# Designing a minibinder against an ATP cone domain

A methionine sits on a helix of the target, with a valine one turn away and charged side chains all around. This is the site addressed by a 73-residue minibinder against an ATP cone domain-containing protein from Eubacteriales. The structures and binding effects described here may be plausible, but all are computed and none is measured.

Target sequence: MKVTKRDGRIQDFDKNKIKVSIMRASDDAKIPLNTSDIENITDSILKEMPEKDVVEVIEIHKVAIKVLKDFGFNKIALLFDEASSLT

Starting binder: SKLPPKEAEKEINELKKRFQELMSKGEPYEDVAIELVKLLAVQGEEVYEKYLPEFNPDEQAEVQKYYGWYHDN

A model of the two together, with the target as the first chain:
């Protein structure tokens, strides 16, 4: 699977980038997630990803925000959303 | 937030050792690498620059990738 970035570049999908982004958002929220929490959230994101060869980064971020809210991490989801939209 | 310097040094060296061990054995290292990068980023750029040369080229590539992602958010 490939990802189309906001500037139109296409890159390989790497779930570890999602893990790092969630970890940073949890640090900013002052609600630290352990490795198991991050793994479970990431696995749920992968399961809810659209089944396409190329996915836009915005679609990945929308799924991530929804999954974070489903897990009850609303503040982390808010900060994740703010970070992804400010750039 | 930052740890006191000696506590930070201890934790960084423990994670560094574990990361290097997992990579050398071909075992899953990504979660340890991410944890190491978080610790380095929280301590500041000077600490990151101090430790980066202690890694071999393959290890440096992974650490630099995760460190960049942590700040790219």
């Amino acid at each position: 699977m490939k990802v189309t970035k906001r500037d139109g570049r296409i890159q390989d999908f790497d779930k570890n980038k999602i893990k790092v982004s969630i970890m940073r958002a949890s640090d900013d929220a002052k609600i630290p997630l352990n490795t198991s929490d991050i793994e479970n959230i990431t696995d749920s994101i992968l399961k809810e990803m659209p089944e396409k060869d190329v996915v836009e980064v915005i679609e990945i971020h929308k799924v991530a925000i929804k999954v974070l809210k489903d897990f009850g991490f609303n503040k982390i989801a808010l900060l994740f959303d703010e970070a992804s939209s400010l750039t | 937030s930052k740890l006191p310097p000696k506590e930070a040094e201890k934790e960084i060296n423990e994670l560094k050792k574990r990361f290097q061990e997992l990579m050398s054995k071909g075992e899953p290292y990504e979660d340890v690498a991410i944890e190491l990068v978080k610790l380095l980023a929280v301590q500041g750029e000077e600490v990151y620059e101090k430790y980066l040369p202690e890694f071999n080229p393959d290890e440096q590539a992974e650490v630099q990738k995760y460190y960049g992602w942590y700040h790219d958010n």

The methionine is the target's Met23, and the binder meets its helix mainly with helices 2 and 4. Each trial alters the running best, initially the starting design, and is compared with it. Substitutions are always in the binder.

## Glutamine in place of Tyr66, aspartate in place of His71

On helix 4, Tyr66 grazes the target's Asn16 and Val20, and His71 its Arg24. What happens with glutamine and aspartate there? Computed binding drops sharply, and no reliable pose emerges. These rings may matter more than their light contacts suggest, though either substitution could be responsible.

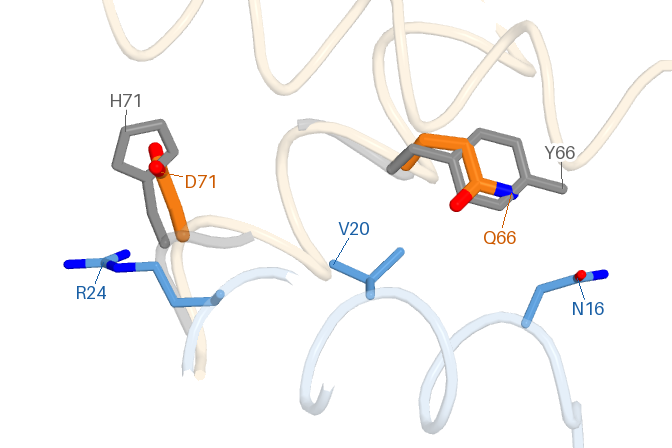
Gln66 and Asp71 overlaid on the earlier pose near the target's Asn16, Val20 and Arg24, with old side chains gray, new ones orange and target residues blue. Here and below, any dashes link polar atoms that lie close in one sampled model; the text follows the consensus of the predictions, so the two can differ.

## Tryptophan in place of Glu30

Glu30, on helix 2, rests against the target's Asn16. Would tryptophan serve there? It is expected to hurt badly, leaving the binder's placement uncertain. A bulky ring may suit this polar edge poorly.

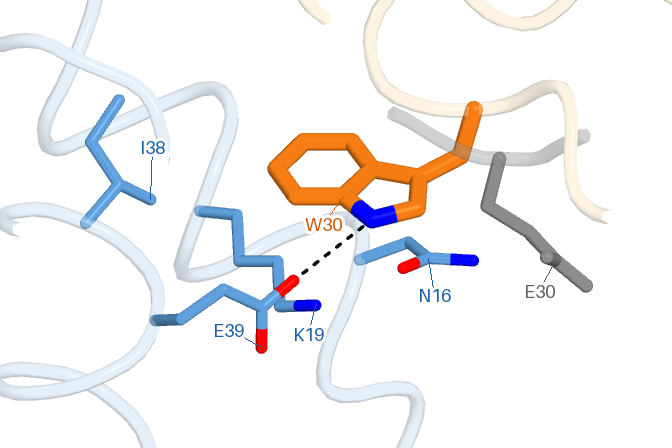
Trp30 with the target's Asn16, Lys19, Ile38 and Glu39.

## Valine in place of Lys38 and Leu39

Lys38 lies against the target's Met23 and forms a salt bridge with its Asp27, while neighboring Leu39 makes no lasting contact. How do two valines fare on helix 2? Computed binding goes up, and this becomes the running best.

Val38 only brushes Met23, and Val39 stays clear of the target. The binder's Ser1 gains a backbone hydrogen bond to Asp27 as its Tyr70 loses a hydrogen bond to that residue. Shortening the lysine may make room for the binder's N-terminus, but neither valine is tested alone.

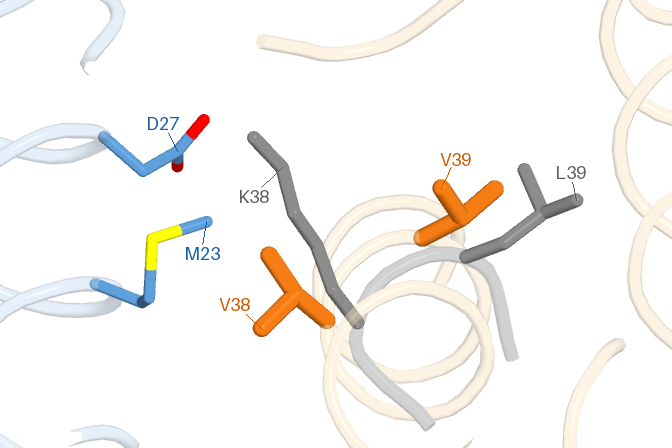
Val38 and Val39 with the target's Met23 and Asp27.

## Methionine in place of Ile34

Ile34, on helix 2, nestles among the target's Asn16, Lys19 and Val20. Is methionine interchangeable with it? The substitution is predicted to be severely damaging and yields no dependable pose. Both are hydrophobic, so isoleucine's compact, branched shape probably matters.

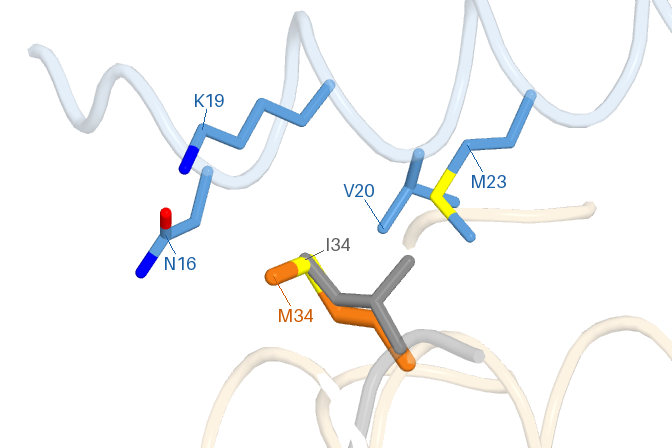
Met34 with the target's Asn16, Lys19, Val20 and Met23.

## Isoleucine in place of Ala8

Ala8, on helix 1, has no steady contact with the target. Does isoleucine there make a difference? It is expected to hurt. Ile8 makes no steady contact either, but the pose shifts and Ser1 loses its bond to the target's Asp27, perhaps because the added bulk disturbs the binder's own packing.

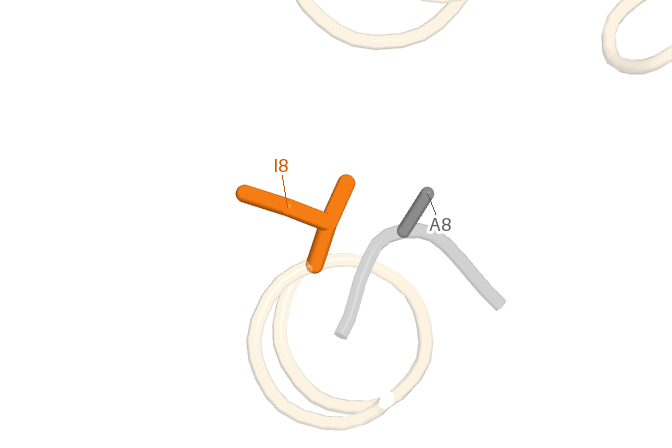
Ile8, with no target residue close enough to be drawn.

## Arginine in place of Tyr70, phenylalanine in place of Asn73

Tyr70, on helix 4, leans on the target's Val20 and Arg24, with a backbone hydrogen bond to the latter. The terminal Asn73 also bonds to Arg24 and touches the target's Ala83 and Thr87. What do arginine and phenylalanine bring? Computed binding falls steeply, with no trustworthy pose. Arg70 might repel Arg24, although Phe73 could share the blame.

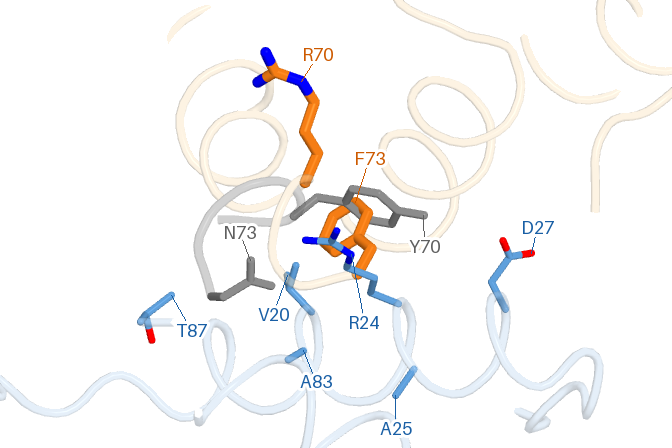
Arg70 and Phe73 overlaid on the earlier pose near the target's Val20, Arg24, Asp27, Ala83 and Thr87.

## Arginine in place of Glu30

What about arginine where Glu30 meets the target's Asn16? The predicted damage is large, and the model settles on no clear pose. Like tryptophan, arginine is bigger than glutamate and removes a negative charge near the target's Lys19, so size or charge could explain both results.

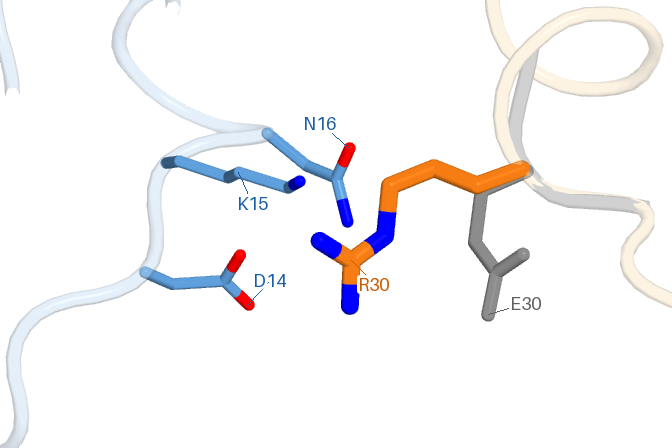
Arg30 overlaid on the earlier pose near the target's Asp14, Lys15 and Asn16.

## Asparagine in place of Asp31

Asp31, on helix 2, forms a salt bridge with the target's Lys19 but also lies close to its negative Glu39. What does neutral asparagine do? Computed binding rises sharply, giving a new running best.

Asn31 hydrogen bonds to both residues. An amide can accept a bond from lysine and donate one to glutamate, so it probably relieves the repulsion while keeping a link to Lys19. The binder's Val38 also gains contact with the target's Asp27, and Ser1 bonds to that residue's backbone.

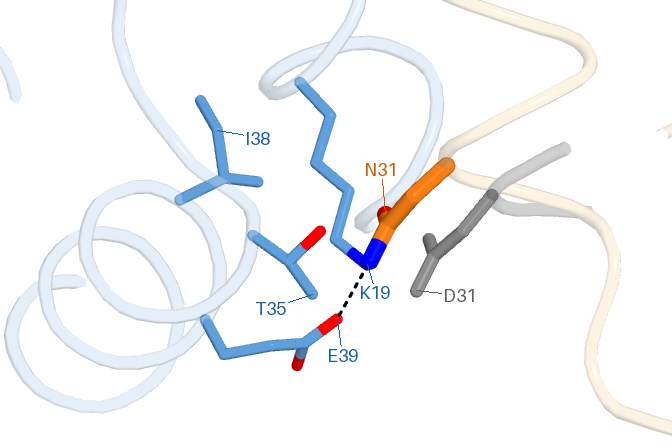
Asn31 with the target's Lys19, Thr35, Ile38 and Glu39.

## Lysine in place of Glu35, phenylalanine in place of His71

Neither Glu35 on helix 2 nor His71 on helix 4 now touches the target steadily. Do lysine and phenylalanine change anything? The pair is predicted to be advantageous and is carried forward.

Lys35 skims the target's Met23, Phe71 skims its Arg24, and the binder's Asn31 now rests on Met23. Slightly fuller coverage of the target helix may account for the gain, which cannot be assigned to either substitution.

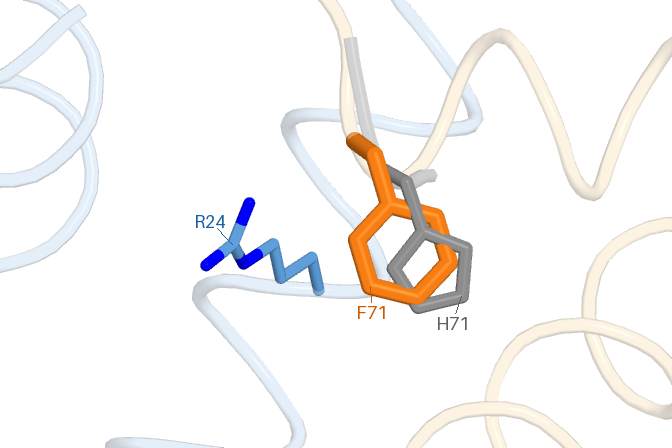
Phe71 with the target's Arg24.

## Glutamate in place of Ile34 and Tyr70

Ile34 now contacts the target's Asn16, Lys19, Val20 and Met23, while Tyr70 lies along its Arg24. Could two glutamates take over beside these residues? They are expected to hurt greatly, and no convincing pose is found. Despite the positive charges nearby, burying a carboxylate against Val20 and Met23 is probably costly, as may be losing the tyrosine ring.

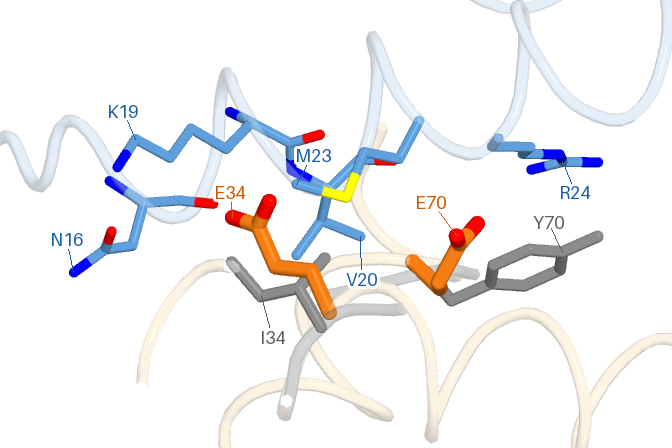
Glu34 and Glu70 overlaid on the earlier pose near the target's Asn16, Lys19, Val20, Met23 and Arg24.

## Aspartate in place of Glu30, glutamate in place of Lys35

Glu30 touches the target's Asn16, and Lys35 just reaches its Met23. How do aspartate and a restored glutamate compare? Computed binding goes far down.

Asp30 keeps the Asn16 contact and forms a salt bridge with the target's Lys19, but approaches its Glu39, possibly recreating the repulsion seen with Asp31. Glu35 and Asn31 both lose touch with Met23, so either substitution may contribute.

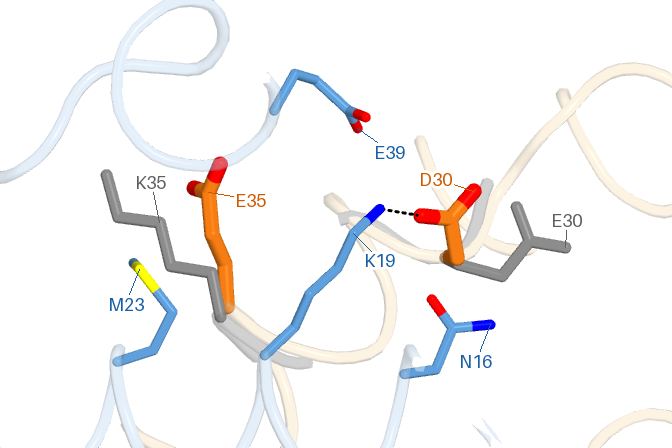
Asp30 and Glu35 with the target's Asn16, Lys19, Met23 and Glu39.

## Arginine in place of Glu30, isoleucine in place of Tyr66

Glu30 sits against the target's Asn16, and Tyr66 now against its Val20. What if arginine and isoleucine enter together? The combination is predicted to be highly damaging, with the pose unresolved. Arg30 does similar harm alone, so this says little about Ile66.

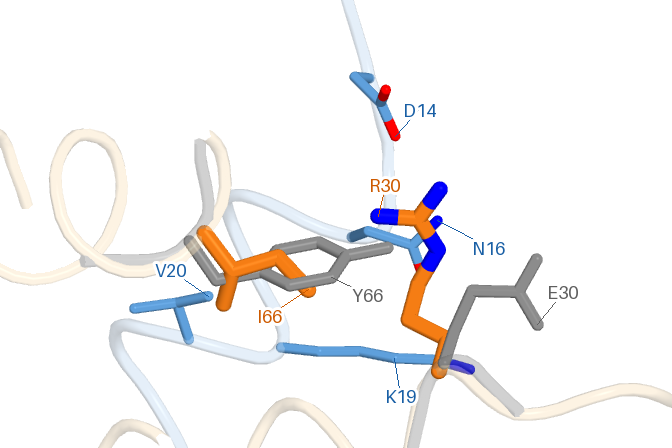
Arg30 and Ile66 overlaid on the earlier pose near the target's Asp14, Asn16, Lys19 and Val20.

## Serine in place of Asn73

Asn73 now touches and hydrogen bonds to the target's Thr87. Will serine do as well? It is predicted to be tolerated, with about the same binding, and the running best stays. Ser73 keeps the contact without the hydrogen bond, suggesting that this bond between chain ends adds little.

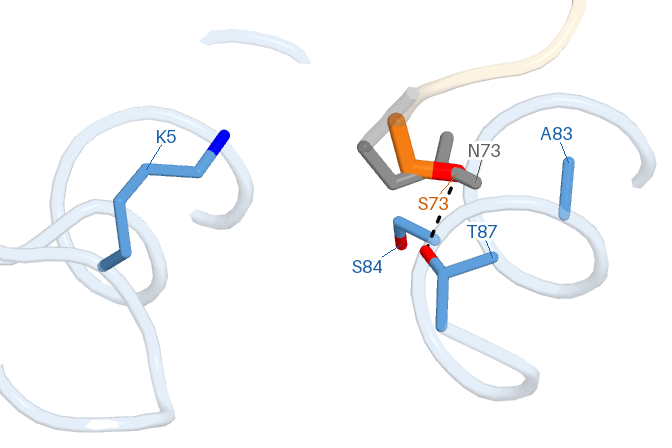
Ser73 with the target's Lys5, Ala83, Ser84 and Thr87.

## Glycine in place of Glu30, asparagine in place of Val38

Glu30 meets the target's Asn16, while Val38 covers its Met23 and Asp27. What follows from glycine and asparagine? A large loss of binding is expected.

Gly30 hardly reaches Asn16, Asn38 retains only Met23, and the binder's Asn31 slips off that methionine. Glycine may weaken helix 2, and a polar amide may suit Met23 poorly. New hydrogen bonds elsewhere apparently do not compensate.

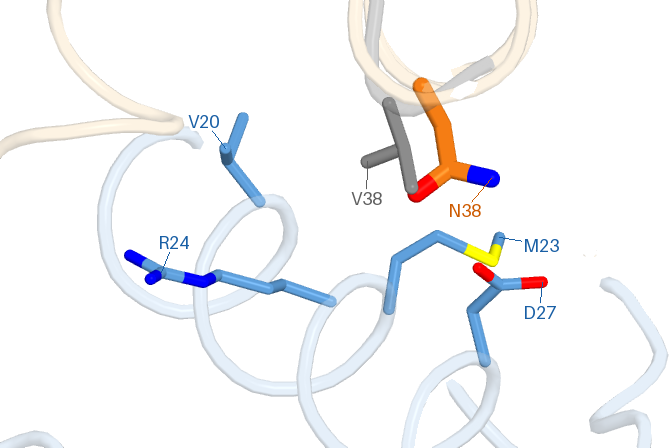
Asn38 with the target's Val20, Met23, Arg24 and Asp27.

## Isoleucine in place of Val42

Val42, on helix 2, makes glancing contact with the target's Asp27. What is the effect of isoleucine's extra carbon? Computed binding drops steeply. Ile42 presses on Asp27 while Asn31 loses the target's Met23. The helix may be nudged out of place, but the contacts hardly explain so large a loss.

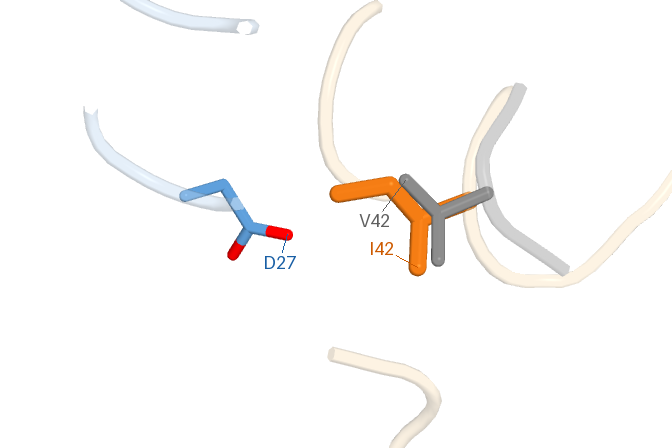
Ile42 with the target's Asp27.

## Arginine in place of Val38, isoleucine in place of Val42

Val38 rests on the target's Met23 and Asp27, and Val42 grazes the latter. How does arginine at 38 work alongside isoleucine at 42? This pair is expected to hurt substantially.

Arg38 keeps both contacts and adds a salt bridge to Asp27, which Ile42 only brushes. Ser1 loses its backbone bond there, and Asn31 leaves Met23. Since Ile42 is damaging alone, we learn only that the salt bridge does not rescue it.

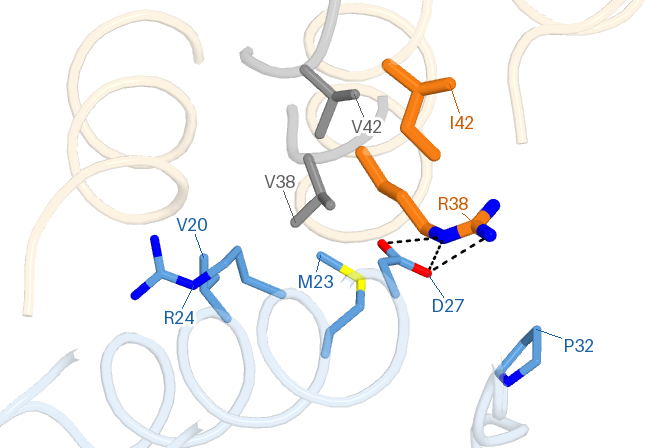
Arg38 and Ile42 with the target's Val20, Met23, Arg24, Asp27 and Pro32.

## Glutamate in place of Trp69

Trp69, on helix 4, spans the target's Asp14, Asn16, Lys17 and Val20. Can glutamate fill that role? Computed binding falls a long way. Glu69 retains contact with Lys17 and Val20 but brings a like charge near Asp14. Repulsion and the loss of a broad ring probably both count.

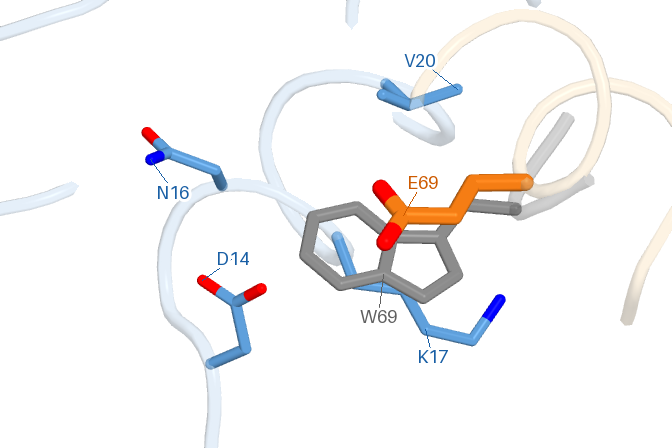
Glu69 with the target's Asp14, Asn16, Lys17 and Val20.

## The resulting design

The overall best, from the ninth trial, carries Asn31, Lys35, Val38, Val39 and Phe71. Its interface is confidently modelled, and its predicted binding is far better than at the start.

Final binder: SKLPPKEAEKEINELKKRFQELMSKGEPYENVAIKLVVVLAVQGEEVYEKYLPEFNPDEQAEVQKYYGWYFDN

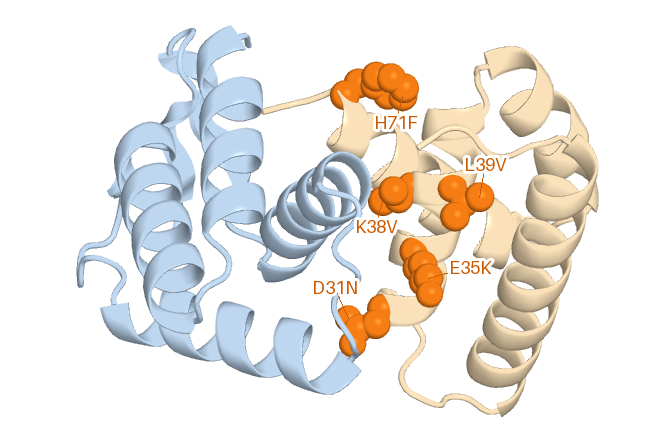
The final complex, with the target pale blue, the binder pale orange and side chains that differ from the start as orange spheres.

## What this target wants from a binder

The predictions favor nonpolar cover over the target's Val20 and Met23, with branched isoleucine at binder position 34, compact valine at 38 and broad tryptophan at 69. Tyrosines at 66 and 70 complete the contact along the target's Val20 and Arg24, although neither is tested alone.

At the polar rim, they favor a neutral amide at binder position 31, bridging the target's Lys19 and Glu39, and glutamate at 30 over every alternative tried. Lys35 and Phe71 help as a pair, while position 73 accepts serine or asparagine.

They disfavor acidic groups close to the target's Glu39 or Asp14, and added bulk at binder positions 8, 30 and 42. A salt bridge alone is a poor guide here, since two of the predicted gains come with giving one up.